Researcher: The target is the addiction module antitoxin RelB from Geomonas: MGLLDQLRETARSQHDAVGLPAWLVEDILALCAAPSLTEGRTELLGLLLRQVEEFDSYAGAGCFGDSVSAATIEGTLNRLRGH

The starting nanobody, numbered sequentially along its chain, is: QVQLQESGGGLVQAGGSLRLSCAASGTSRPINIGGWYRQAPGKERELVASIYRRGRTYYADSVKGRFTISRDNAKNTVYLQMNSLKPEDTAVYYCAVRLHRATRDTPPPPYWGQGTQVTVSS

Predicted starting complex, target first:
């Protein structure tokens, strides 16, 4: 399964399982449909996938402090979009 | 009611091994994140290891290479294999889990086990 396919599947699954925000899912799906933003960016896409896998809606709230917030994921998306 | 059934603690000599188990019962909701914290007397509670639904793991530096966290999704259970135990590992170990949400509403807060004593004699 390719990295973009994994991103799409994981984003949808994390929305259903643990409440990854719908707007963030839509932004990830739009990114995956834009080859100009993803071509040649395997390392950054790999980071995005790991962050989506580690998302928790209570990130930074005292339990499992290494979990990832929506803000962190958005930051990685912005790097892909503008850089 | 969701209950965490912890087992596997006890007394062991330095260099020995123990395996902790934490099973979520009273629910059909899968564990999303599972793991262990530990707290020794007079010290702050610290995260020892955690495992995410898709298998990614985290370990505190003090236990890397000696402890292994794993999960069995069919049993809704998380395991901590503790090898090469040292007296410094002596603590009460608490299982903590985050479960999948039941609806698209608010994700549930974490559940905590009662704690199990691990004592490593020198």
């Amino acid at each position: 399964m390719g990295l973009l396919d994994q991103l799409r599947e994981t984003a949808r699954s994390q929305h259903d399982a643990v409440g990854l925000p719908a707007w963030l899912v839509e932004d990830i799906l739009a990114l995956c449909a834009a080859p100009s933003l993803t071509e040649g960016r395997t390392e950054l896409l790999g980071l995005l996938l790991r962050q989506v896998e580690e998302f928790d809606s209570y990130a930074g709230a005292g339990c499992f402090g290494d979990s990832v917030s929506a803000a962190t994921i958005e930051g990685t998306l912005n790097r892909l979009r503008g850089h | 009611q969701v209950q965490l059934q912890e087992s596997g603690g006890g007394l062991v000599q330095a260099g020995g091994s123990l395996r902790l188990s934490c099973a979520a019962s009273g629910t059909s909701r899968p564990i999303n994140i599972g793991g262990w914290y530990r707290q020794a007397p007079g010290k702050e509670r610290e995260l020892v290891a955690s495992i995410y639904r898709r298998g990614r793991t985290y370990y505190a530096d003090s236990v890397k290479g000696r402890f292994t966290i794993s999960r069995d999704n069919a049993k809704n259970t998380v395991y901590l294999q503790m090898n090469s135990l040292k007296p410094e590992d002596t603590a009460v170990y608490y299982c903590a889990v985050r479960l999948h949400r039941a609806t698209r509403d608010t994700p549930p807060p974490p559940y905590w086990g009662q704690g199990t004593q691990v004592t490593v004699s020198s």

Modeller: All structures and outcomes here come from computational prediction and are untested by experiment.

Researcher: If the nanobody carried Y52N in CDR2, with R101D and P108I in CDR3, would it bind better than the starting sequence?

Modeller: Probably not; it is predicted to fall short. The mutations remove an aromatic ring, reverse a charge and free the backbone from a proline. Neither nanobody has a reliable placement on the target, so contacts cannot explain the loss.

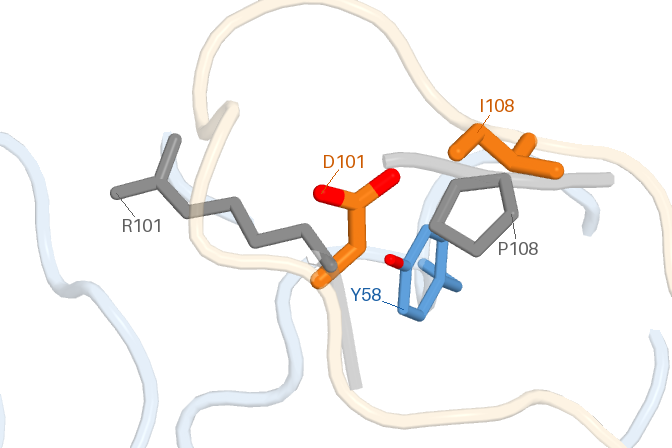
R101D and P108I near target Y58, with the old binder overlaid on the new pose, old side chains gray, new ones orange and target residues blue. Dashes in these pictures mark polar contacts in a single prediction; the text counts only contacts that most of the models share.

Researcher: Is the CDR2 pair Y52I and Y58L harmful or helpful?

Modeller: Harmful, according to the prediction. Both tyrosines become aliphatic, staying hydrophobic but losing their flat rings and hydroxyls. The binding mode remains uncertain, and the starting nanobody remains the parent sequence.

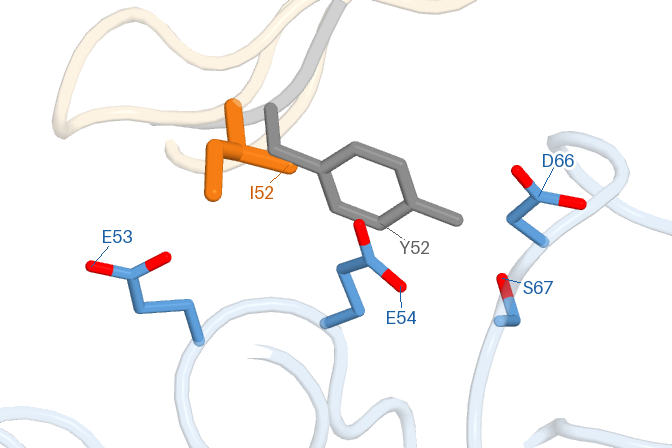
Y52I with target E53, E54, D66 and S67.

Researcher: Does I33L in CDR1, with R98G and H100D in CDR3, bring about stronger binding?

Modeller: No, predicted binding weakens. Leucine only moves a branch point, whereas the other mutations make CDR3 more negative and probably more flexible. Without a dependable pose, I cannot say which matters.

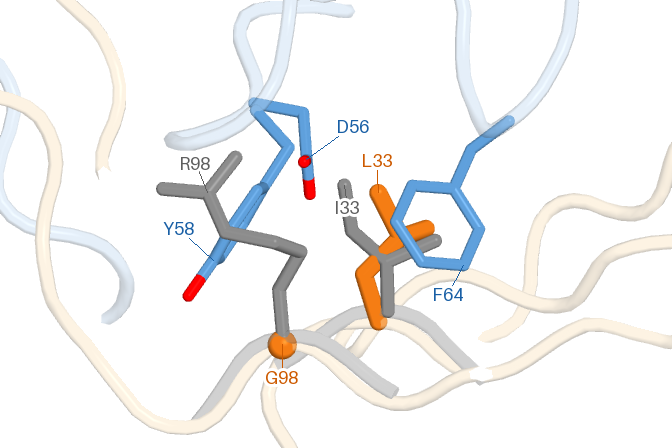
I33L and R98G near target D56, Y58 and F64, with the old binder overlaid on the new pose.

Researcher: Which way does binding move with Y52H in CDR2 and R104F in CDR3?

Modeller: Downward, in the model. Histidine offers a smaller, more polar ring, and phenylalanine replaces a positive charge with a hydrophobic face. This mutant also has no settled position on the target.

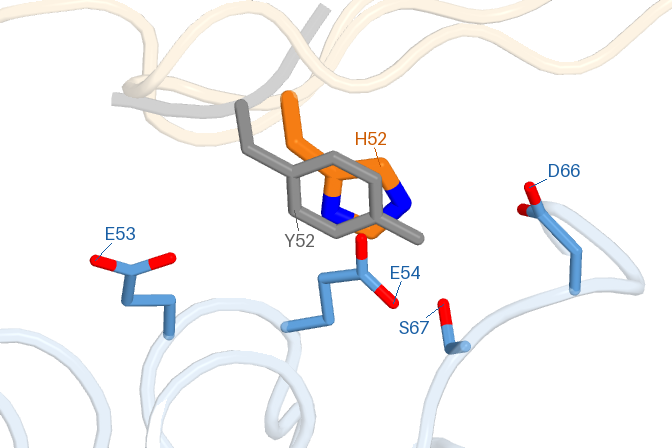
Y52H with target E53, E54, D66 and S67.

Researcher: Would you class R56D in CDR2 plus R104Q in CDR3 as enhancing, neutral or detrimental?

Modeller: Detrimental to predicted affinity. Two positive charges go and a negative one arrives. That might suit an acidic target poorly, but no trustworthy contacts back the inference.

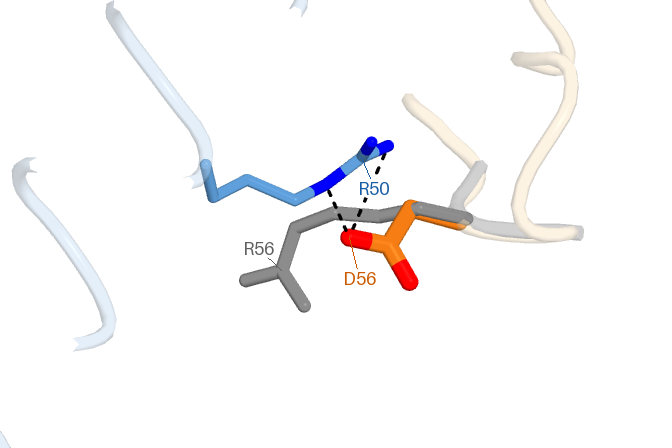
R56D near target R50, with the old binder overlaid on the new pose.

Researcher: Are S50Y and Y58M, both in CDR2, likely to reinforce the interaction?

Modeller: No, they are expected to undermine it. A small side chain becomes a bulky ring, while another ring becomes a flexible chain. The pose is too uncertain to reveal crowding or lost packing.

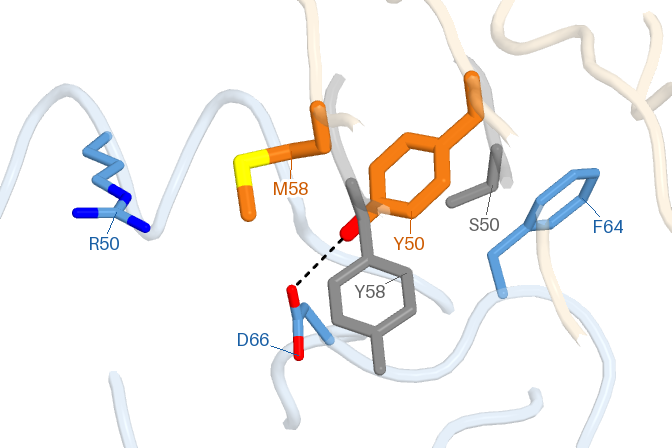
S50Y and Y58M with target R50, F64 and D66.

Researcher: Suppose a mutant had S50G and Y52L in CDR2. Would it beat the parent sequence?

Modeller: Probably not; the model puts it behind. Both positions shrink and lose a hydroxyl that could form hydrogen bonds, though again there is no credible interface to inspect.

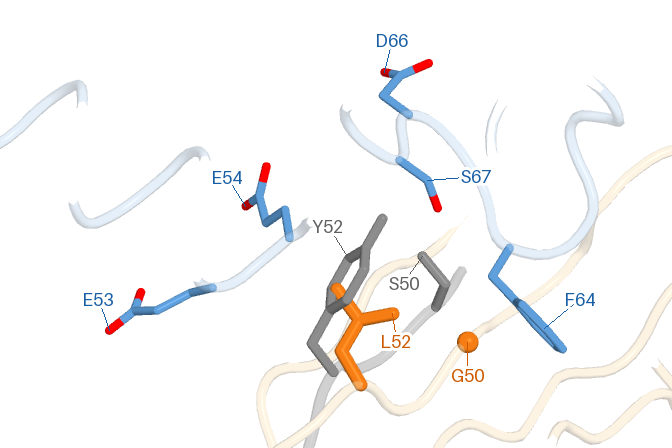
Y52L and S50G with target E53, E54, F64, D66 and S67.

Researcher: Do R53L and R56G in CDR2, together with A96F in CDR3, help or harm?

Modeller: They appear to harm predicted binding. CDR2 gives up two arginines, and the base of CDR3 gains a large ring. The placement stays unresolved, leaving the cause open.

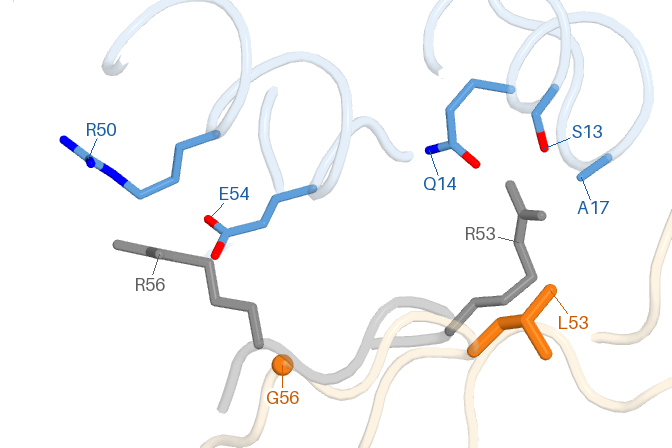
R56G and R53L with target S13, Q14, A17, R50 and E54.

Researcher: Does binding strengthen with N32L in CDR1 and T106N in CDR3?

Modeller: No, it is computed to weaken. One position loses a polar amide and the other gains one, with no firm pose to explain the result. The parent sequence is still the starting nanobody.

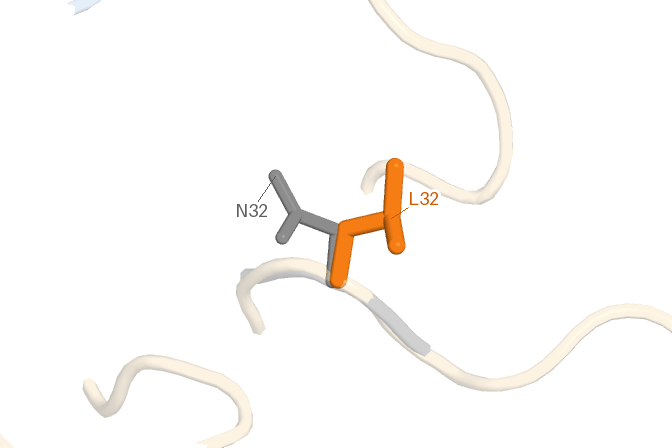
N32L, with the old binder overlaid on the new pose and no target residue close enough to draw.

Researcher: In which direction do R54G in CDR2, and P108L and P110I in CDR3, take binding?

Modeller: Upward: predicted binding improves, and a defined pose emerges. Binder L108 rests against V18 in a target helix, while I110 lies against C63 and F64 in a target loop. Binder G54 only grazes target E53.

Leucine and isoleucine suit these nonpolar partners, and replacing the prolines may let CDR3 adopt a shape that reaches them. Glycine could likewise ease the CDR2 turn. The three contributions cannot be separated, and all carry forward into the new parent sequence.

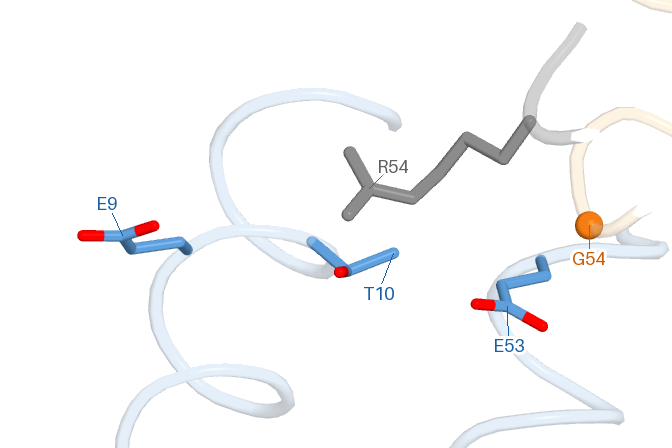
R54G with target E9, T10 and E53.

Researcher: How would you classify the effect of Y52F and Y58K in CDR2?

Modeller: Enhancing, by the prediction. Binder Y52 lies against target E54, F64, D66 and S67, hydrogen bonding to the backbone of the last three. F52 gives up those bonds and the F64 contact but keeps the other packing.

Binder Y58 rests on target G65 and D66. Its replacement, K58, still touches D66, and adds a hydrogen bond to that residue's backbone and a salt bridge to target E54. Nearby, binder S50 leaves target F64 to hydrogen bond with D66. Binder R98 also loses some packing against target D56.

A positive charge beside two acidic residues plausibly outweighs the lost bonds, although neither mutation is seen alone. Both join the parent sequence.

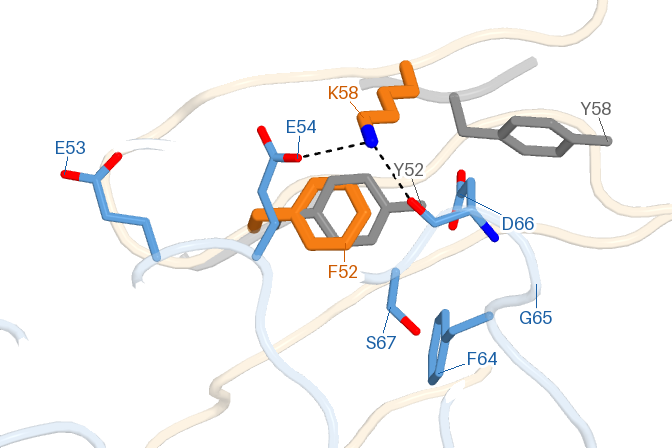
Y52F and Y58K with target E53, E54, F64, G65, D66 and S67.

Researcher: Is the interaction likely to be reinforced by R98Y and I110F in CDR3?

Modeller: No, it is predicted to be badly undermined, and the pose becomes unreliable. In the parent sequence, binder R98 forms a salt bridge with target D56 and leans on target Y58, while binder I110 fits against target C63 and F64. Tyrosine cannot supply that charge, and phenylalanine may be too bulky for the isoleucine's space. Either could be responsible, and neither is kept.

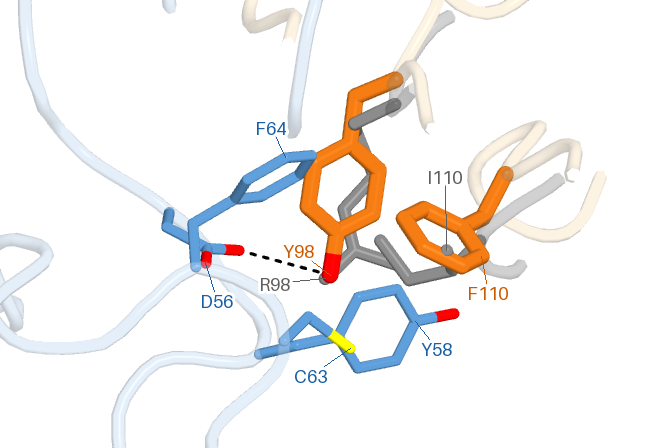
R98Y and I110F with target D56, Y58, C63 and F64.

Researcher: If a mutant were built with Y59H in CDR2 and P109V in CDR3, would it outdo the parent sequence?

Modeller: Most likely, yes; its predicted binding is better. Neither position touches the target consistently, before or after, so contacts do not account for the gain. Position 109 sits between binder L108 and I110, and removing its proline might help them settle, but that is conjecture. Both mutations carry forward.

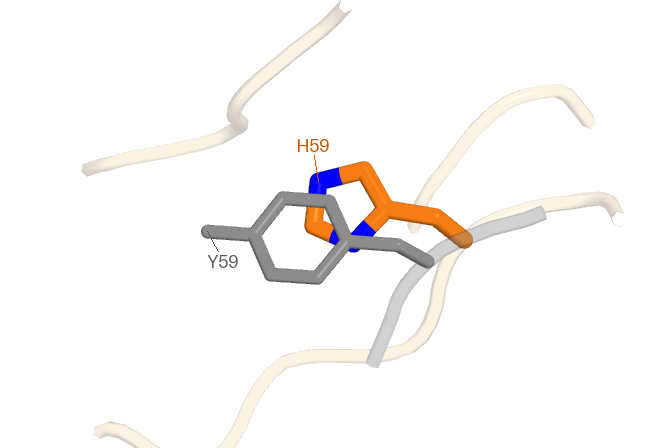
Y59H, with no target residue close enough to draw.

Researcher: Is G34Q in CDR1, combined with F52L in CDR2, helpful or harmful?

Modeller: Very harmful, the model suggests, and the nanobody loses its defined placement. Binder G34 just brushes target F64, so glutamine may find too little room there. Binder F52 spreads across target E54, D66 and S67, which leucine may cover less well. That would fit the earlier losses with asparagine, isoleucine, histidine and leucine at position 52, but each came with other mutations. The parent sequence stays.

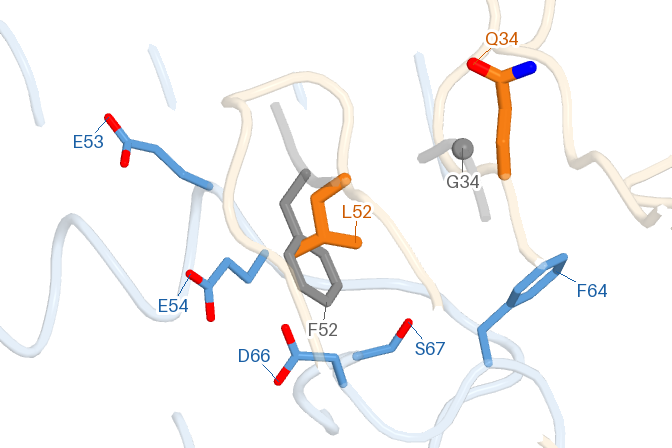
F52L and G34Q with target E53, E54, F64, D66 and S67.

Researcher: Do the CDR1 mutations S28D and G35M produce tighter binding?

Modeller: No, predicted binding is much weaker. Binder position 28 has no lasting target contact as either residue, and M35, like the glycine, only skims target F64.

The visible changes are in the binder's framework. Y37 loses its packing on target C63, and its hydrogen bond moves from the backbone of target F64 to that of G65. Binder L47 slips from target D66 to G65. I infer that methionine may displace this target loop, though an effect of D28 cannot be excluded. Both mutations are dropped.

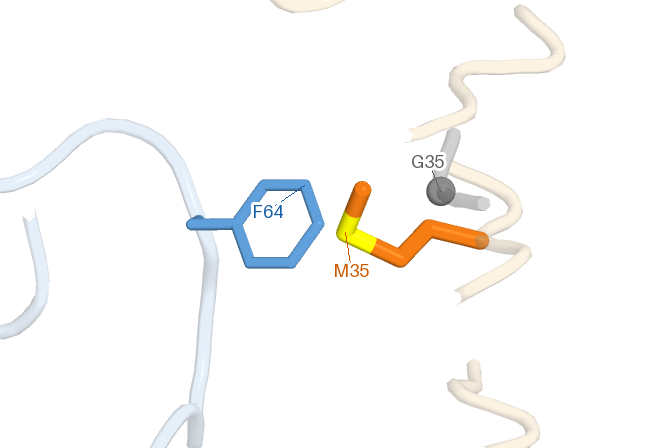
G35M with target F64.

Researcher: Which way does binding go with I33Y in CDR1 and R104T in CDR3?

Modeller: Downward: it is expected to deteriorate. Binder I33 contacts target D56 and F64, whereas Y33 keeps only F64. Binder R104 forms a salt bridge with target D16, which the short, neutral threonine hardly reaches. Binder N32 also loses its hydrogen bond to target Q14, and A96 loses contact with target F64, although binder R98 gains one there.

The missing salt bridge and a ring that fits less well are both plausible causes. The parent sequence is unchanged.

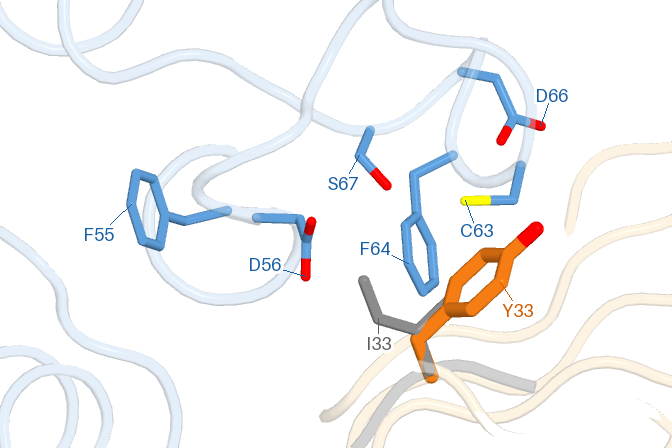
I33Y with target F55, D56, C63, F64, D66 and S67.

Researcher: Which design is best overall?

Modeller: The one combining Y52F, R54G, Y58K, Y59H, P108L, P109V and P110I. It is predicted to bind far better than the starting nanobody, with a confidently modelled interface. Its sequence is: QVQLQESGGGLVQAGGSLRLSCAASGTSRPINIGGWYRQAPGKERELVASIFRGGRTKHADSVKGRFTISRDNAKNTVYLQMNSLKPEDTAVYYCAVRLHRATRDTPLVIYWGQGTQVTVSS

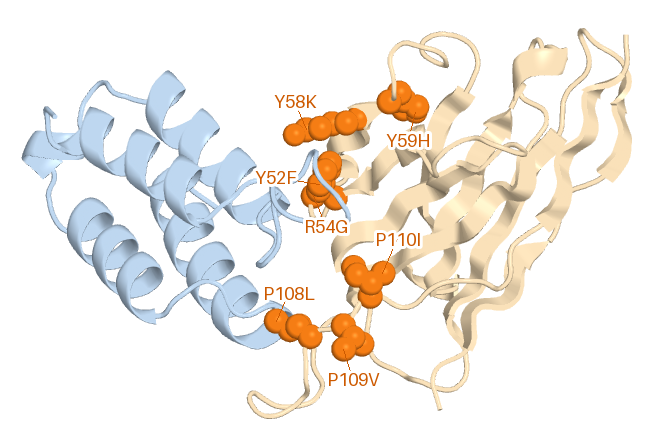
The whole final complex, with the target pale blue, the binder pale orange and side chains that differ from the start as orange spheres.

Researcher: What does this target want from a binder?

Modeller: The predictions favor a close hydrophobic fit around target C63 and F64, supplied by binder I33, A96 and I110 with framework Y37 and W112. Binder L108 and N32 cover target V18. Along the same target loop as F64, residue D66 takes packing from binder L47 and F52 and a hydrogen bond from the small, polar S50.

They also favor long, positive side chains facing the target's acidic residues: binder R56 and K58 at E54, R98 at D56, and R104 at D16, although binder R56 also lies near the like charge of target R50. Hydrogen bonds secure the target helix, with binder R53 reaching S13 and Q14, N32 reaching Q14, and R101 reaching the backbone from H15 to A17.

The model prefers glycine at binder 54, nonpolar residues in place of prolines at 108 to 110, and a phenyl ring at 52. It argues against removing the salt-bridging charges, enlarging binder G34 or G35, or putting rings at binder 33 and 110 beside target F64. Because every mutant combines changes, these preferences for individual positions remain inferences.